The starting design is a 66-residue minibinder against ribonuclease HI from Alphaproteobacteria. It sits with its second strand paired edge to edge with a target strand, while side chains from its sheet and loops cover a neighboring target helix. The structures, like every gain, loss or neutral effect described here, are computational estimates rather than measurements.

Target sequence: MPEPLKLFFDGGCRPNPGRMSVAVFARGIPYVDLDKGTGDNSDAEWLALIHAMEVARTLGATDLVLLGDSMLVVTQATGKAKCRSPELRAHLARFDELKTHFTRLRIRHTGRTSNLAGIALERALDAEAALAHRAEITG

Starting binder: QDSEHVYVLFKRLKNGFPFLARIPRKNVNIKENSLKARVKTKNGDDFIAFYAEDERQYEELLKKLQ

Here is the predicted structure of the unmutated complex.
Amino acid sequence: MPEPLKLFFDGGCRPNPGRMSVAVFARGIPYVDLDKGTGDNSDAEWLALIHAMEVARTLGATDLVLLGDSMLVVTQATGKAKCRSPELRAHLARFDELKTHFTRLRIRHTGRTSNLAGIALERALDAEAALAHRAEITG
Amino acid sequence: QDSEHVYVLFKRLKNGFPFLARIPRKNVNIKENSLKARVKTKNGDDFIAFYAEDERQYEELLKKLQ
Repeated sequence: MPEPLKLFFDGGCRPNPGRMSVAVFARGIPYVDLDKGTGDNSDAEWLALIHAMEVARTLGATDLVLLGDSMLVVTQATGKAKCRSPELRAHLARFDELKTHFTRLRIRHTGRTSNLAGIALERALDAEAALAHRAEITG
Repeated sequence: QDSEHVYVLFKRLKNGFPFLARIPRKNVNIKENSLKARVKTKNGDDFIAFYAEDERQYEELLKKLQ
């Protein structure tokens, strides 16, 4: 029996609202998308959860443990809180659609300092900035 | 891949994890004839950046990280 795949997820935007970016950390590898369009922190956290499910599909996993530090997203995805806005309801609908591809899916809260996806996200933003700066000075 | 974004594999030259990132093309301006660039961040991370030209190459990069 294969063990469940553990995936950390984190998302955000700076400024808020602004460009959303997301990261997933699984099997020692970060998977990052630095431009999910414009939104707010709640949207970005939801998109990070969805991104983790998409990564899990690419990795061929069917039994997932999803770990995030947004209590709002964790409680909304597990049905313990309502999604009130049209944007959040759309995220939940996408989550429900993706969930059908897995035999088991558990969502857990983890502390911010333990969220490896958050560290990966900050590192990727730094790398993007450095790559952009390199292009400017090598002109 | 869409024309506004590019997929980049960042591989560290020292200890640490590699990662794949989807980045706005305007922020990665790869002008050289090379499919790679060396990148050093303000925090001292030292990467070789490889970019994928299409989704097939992105999926090949993803498989190499496993």

Binder L20 and R22 make the strand pairing through backbone hydrogen bonds to target V32 and L34. On the helix, binder F10, V28 and V39 gather around target L131. Salt bridges join binder R22 to target D33 and binder D45 to target R123. This design is the first baseline, and all edits are to the binder.

The first mutant is F19M/A21V/P24L/V28I. Beforehand, F19 touches target P30 and A124, A21 touches target V32, P24 rests on target D35, and V28 meets target L131. Predicted binding is improved, and this becomes the baseline. The new residues keep those contacts, while M19 adds target R123, V21 adds target L34 and A124, and I28 adds target E128. Binder L65 loses target I29. Fuller packing between the target's strand and helix probably helps, though no single edit can be credited.

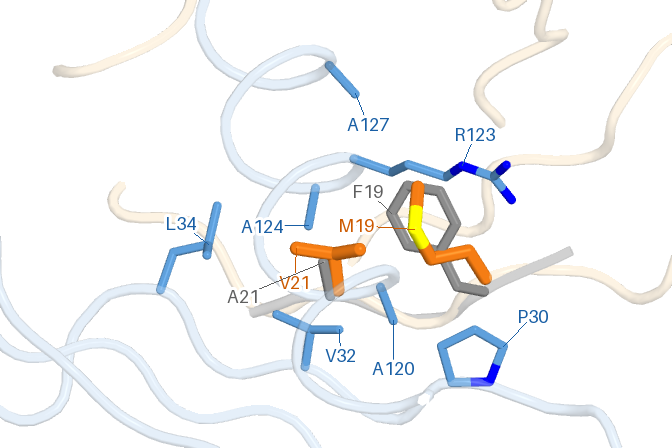
F19M and A21V, with old side chains gray, new ones orange, and target residues including P30, V32, L34, R123 and A124 blue. Each close-up shows one of several predicted models, with close polar atoms joined by dashes; the discussion ignores those that don't recur across predictions.

In R22L/N27W/I30E/D45Q, the edits replace both salt-bridging residues, along with N27, which hydrogen-bonds to target E128, and I30, which has no stable contact. The combination is computed to be strongly unfavorable. The mutant cannot be placed reliably on the target, plausibly because leucine and glutamine cannot supply the lost charge pairs.

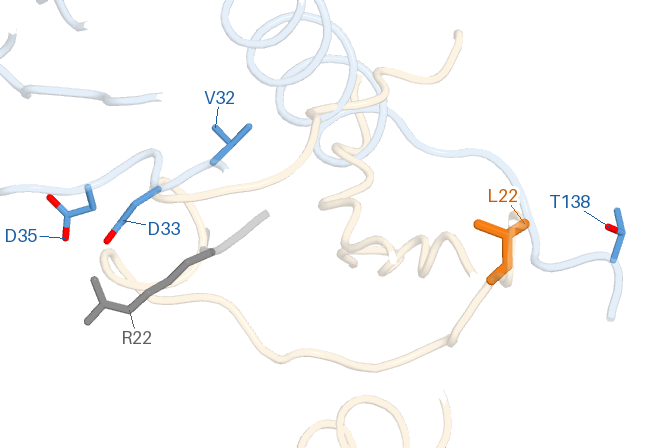
R22L overlaid on the baseline pose, near target V32, D33 and D35.

K31P changes a loop lysine that only grazes target R134 and I137. It is predicted to weaken binding greatly, and no dependable complex emerges. Such faint contacts do not explain the loss. Proline may instead distort the loop, since it restricts the backbone and lacks an amide hydrogen.

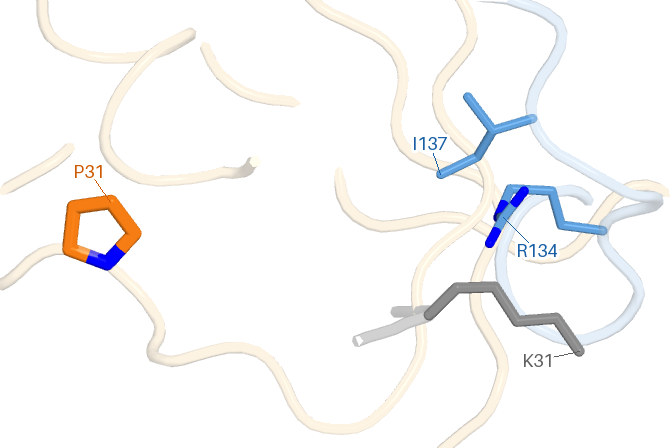
K31P superimposed on the baseline pose, beside target R134 and I137.

P18V/V39I alters two strand positions. P18 now just brushes target I29 and P30, while V39 lies against target A130 and L131. The modelled interaction gets stronger, and both edits are carried forward. V18 settles against target I29, I39 adds target A127, and binder F17 and F47 gain contact with target R123, with F17 also meeting target P30. Valine generally suits a strand better than proline, and isoleucine reaches farther than valine, so either could contribute.

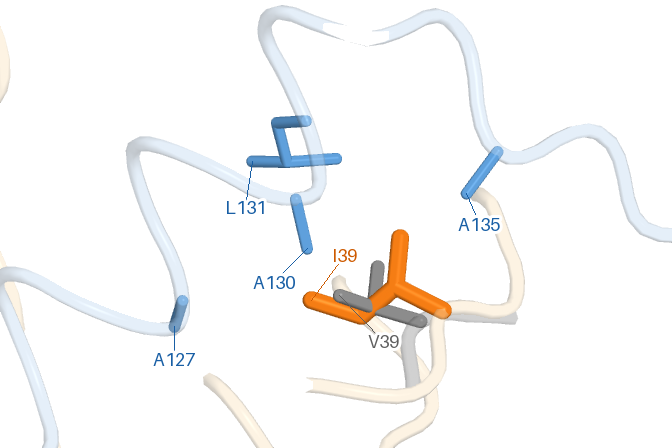
V39I with target A127, A130, L131 and A135.

R56K swaps one positive residue for another at a helix position with no lasting target contact. Predicted binding is essentially unchanged, and the baseline stays. Lysine finds no partner either, as expected away from the interface.

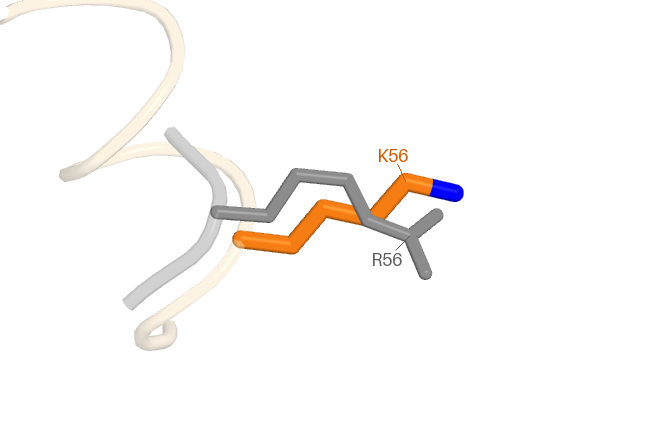
R56K, with no target residue near enough to draw.

R22E/I39Y edits the arginine paired with target D33 and the isoleucine covering target A127, A130 and L131. This mutant is predicted to bind far more weakly, and its placement is uncertain. Glutamate could repel target D33, and tyrosine may be too bulky against the helix, but the two effects cannot be separated.

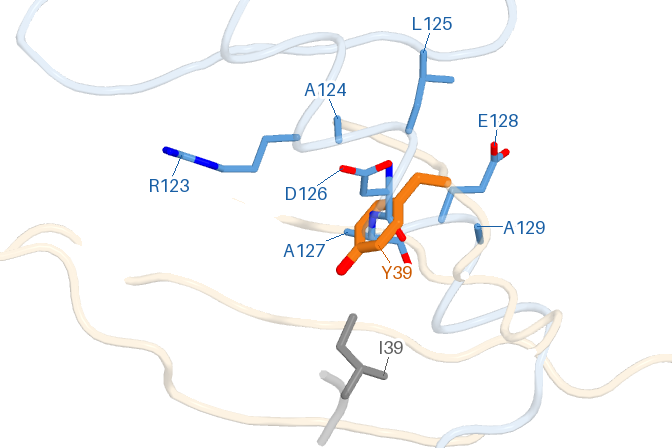
I39Y laid onto the baseline pose, along target R123 through A129.

H5Y/V18I/M19F/I28V pairs two new edits with two reversions. H5 hydrogen-bonds to target D35, V18 touches target I29, M19 spans target P30, R123 and A124, and I28 meets target E128 and L131. Predicted binding is sharply reduced. Y5 keeps the hydrogen bond but not the packing, I18 makes only glancing contact, F19 trades target R123 for A127, and V28 loses target E128. Binder F17 and D45 also let go of target R123. Looser packing and the lost salt bridge seem to outweigh the contacts gained elsewhere.

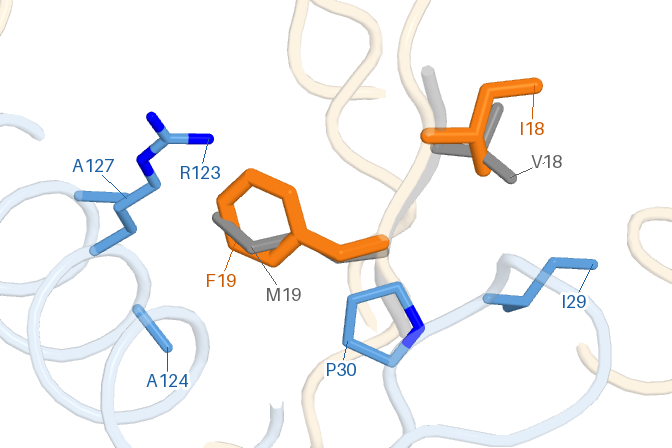
M19F and V18I among target I29, P30, R123, A124 and A127.

With R22M/R38Y, two arginines change: R22, the partner of target D33, and R38, which leans on target I137. The modelled interaction gets much weaker, with no trustworthy binding pose. Methionine offers a long side chain without charge, so the missing salt bridge is a reasonable suspect, although R38Y may also matter.

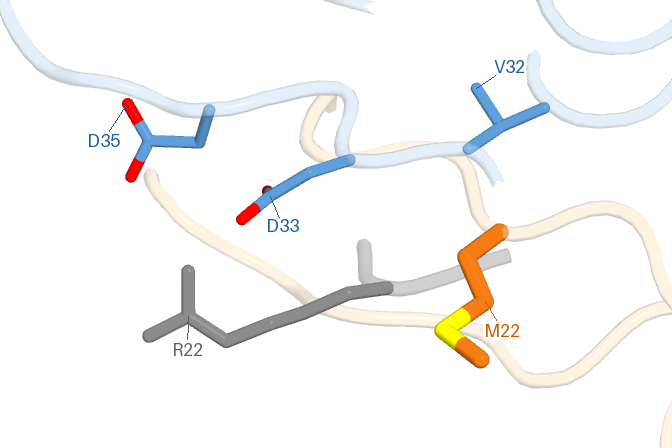
R22M placed on the baseline pose, with target V32, D33 and D35.

F17D/R38E/T41S/Q57D ranges across the binder. F17 contacts target P30 and R123, R38 contacts target I137, T41 contacts target D126 and A127, and Q57 has no regular partner. The set is computed to be highly unfavorable, and the complex is poorly defined. Losing aromatic packing could be responsible, as could adding negative charge near an acidic stretch of the target.

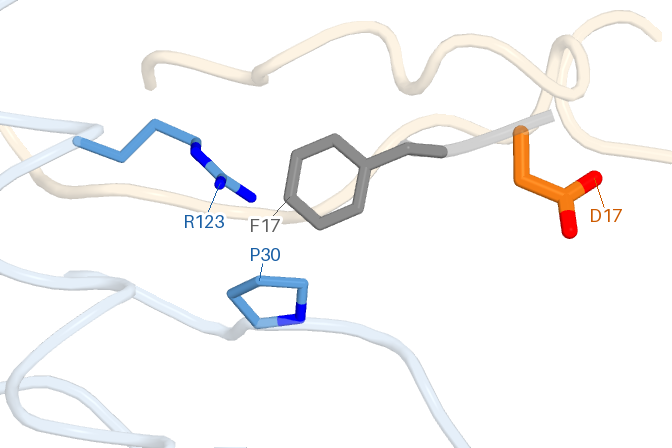
F17D overlaid on the baseline pose, near target P30 and R123.

F17D/Y51V repeats the edit at F17 and changes a strand tyrosine that lightly touches target L131. Predicted binding is greatly reduced, again without a reliable pose. Aspartate is probably a poor substitute for a ring lying on target P30 and R123, but Y51V could also disturb the binder's own fold.

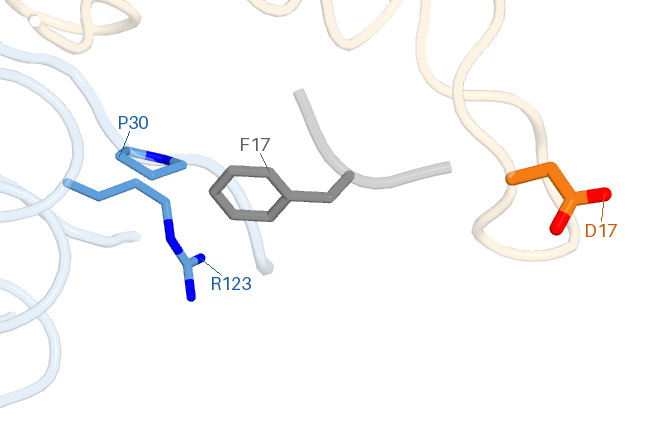
Target P30 and R123 beside F17D, with this mutant laid onto the baseline pose.

N43S shortens a loop residue that hydrogen-bonds to target D126. The effect is computed to be about neutral, so the edit is not kept. Serine bonds to the same aspartate, suggesting that either small polar side chain will serve.

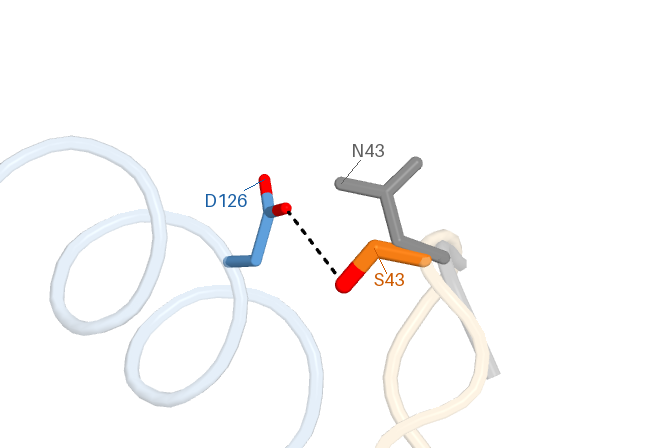
N43S next to target D126.

L24V/R38Y replaces the leucine on target D35 and the arginine on target I137. The pair is predicted to weaken binding severely, leaving no credible pose to inspect. Both mutants containing R38Y fare badly, which casts suspicion on it, but a shorter side chain at binder position 24 may carry its own cost.

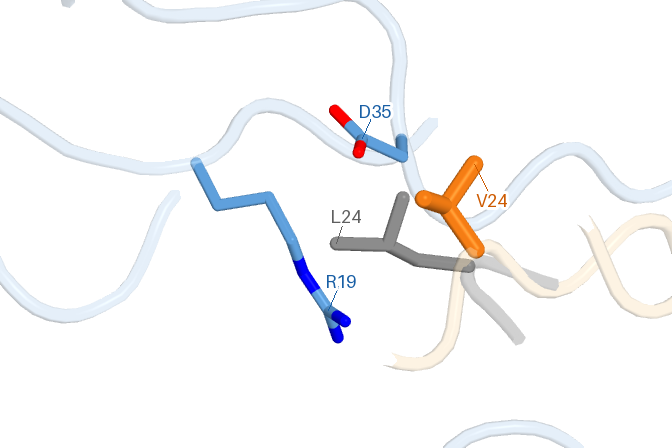
L24V with target R19 and D35.

R22F/I39A returns to the salt bridge with target D33 and the packing on target A127, A130 and L131. The mutant is predicted to bind much more weakly and has no well-defined position on the target. Phenylalanine cannot form the charge pair, and alanine probably leaves a gap against the helix, so both halves of the interface may suffer.

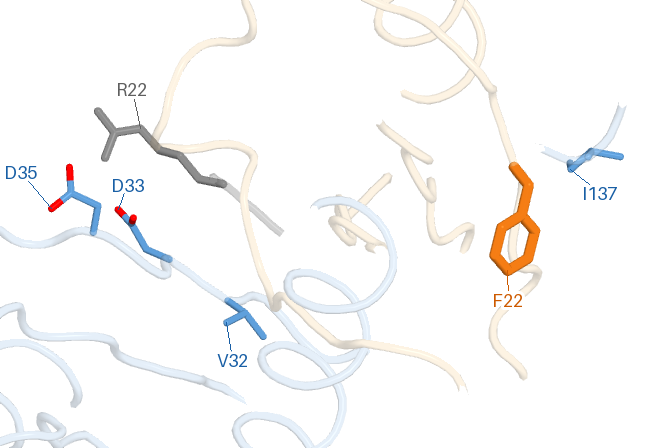
R22F superimposed on the baseline pose, near target V32, D33, D35 and I137.

Y58M edits a residue in the binder's helix that makes no consistent target contact. It is computed to be favorable and joins the baseline. M58 also stays clear of the target, so contacts do not explain the gain. An effect on the binder's internal packing is possible.

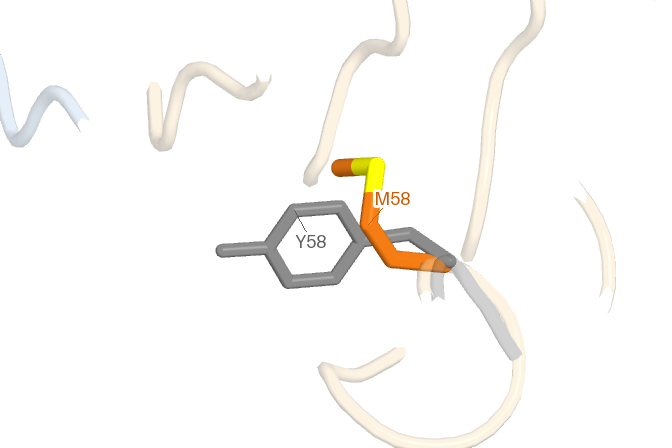
Y58M, with no target residue within drawing range.

K42S replaces a loop lysine that lies against target D126 and forms a salt bridge with it. Predicted binding is about the same, and the baseline keeps K42. Serine hardly reaches the aspartate, so this bridge appears dispensable, perhaps because water competes for it.

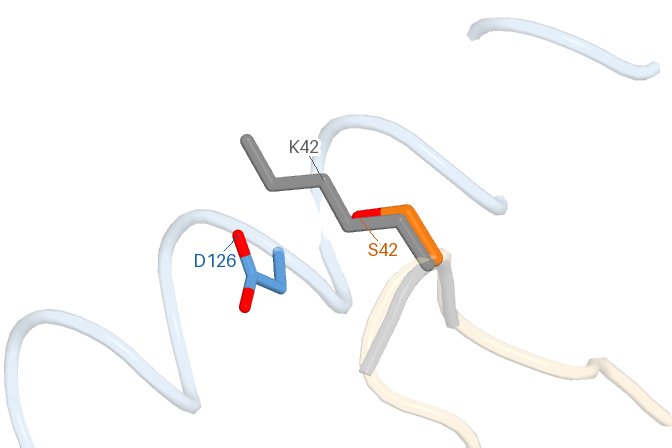
K42S beside target D126.

E59L puts leucine in place of a helix glutamate with no persistent target contact. The modelled interaction holds roughly level, and the edit is not adopted. Binder L59 touches target T58, while binder F47 loses target R123 and binder A49 loses target L131. These changes may cancel out.

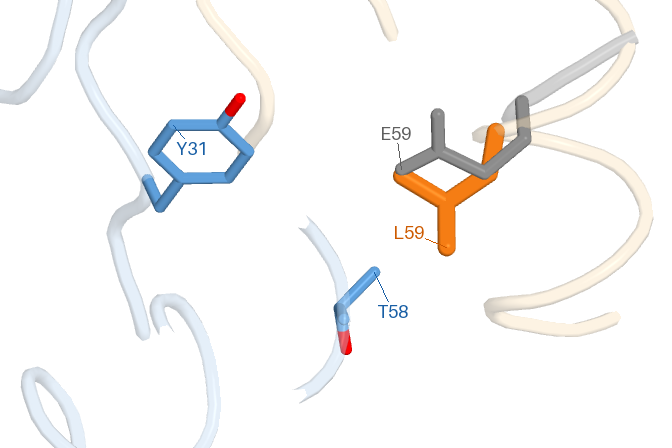
E59L with target Y31 and T58.

The best design overall is P18V/F19M/A21V/P24L/V28I/V39I/Y58M. It is predicted to bind far more tightly than the start, and its interface is modelled with confidence.

Final binder: QDSEHVYVLFKRLKNGFVMLVRILRKNINIKENSLKARIKTKNGDDFIAFYAEDERQMEELLKKLQ

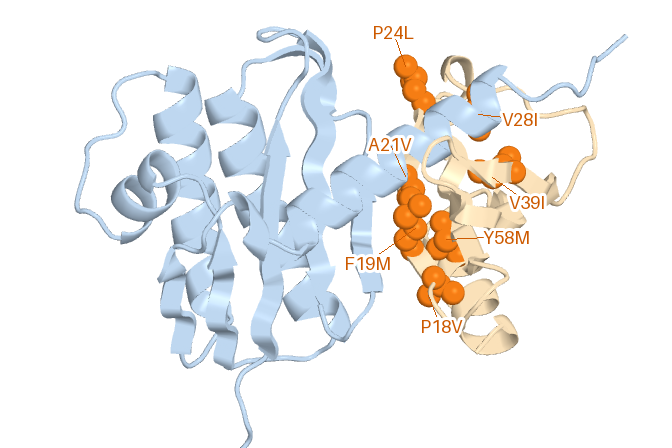
The final complex, with the target pale blue, the binder pale orange, and side chains that differ from the start as orange spheres.

Against this target, the predictions favor a binder strand whose backbone, at positions 20 and 22, pairs with target P30, V32 and L34. Around it they favor medium-sized nonpolar side chains: V18 on target I29, M19 and V21 bridging the target's strand and helix, and I28 and I39 around target L131. These arrived in groups, as did L24, so their individual worth is uncertain. The favored designs also keep aromatic F17 near target P30, positive R22 opposite target D33, and negative D45 opposite target R123. Binder positions 42, 43, 56 and 59 each tolerate the substitution tried.

The predictions argue most directly against proline at binder position 31. On evidence from combined edits only, they also disfavor replacing binder R22 or R38, putting aspartate at 17, and making 39 as small as alanine or as large as tyrosine.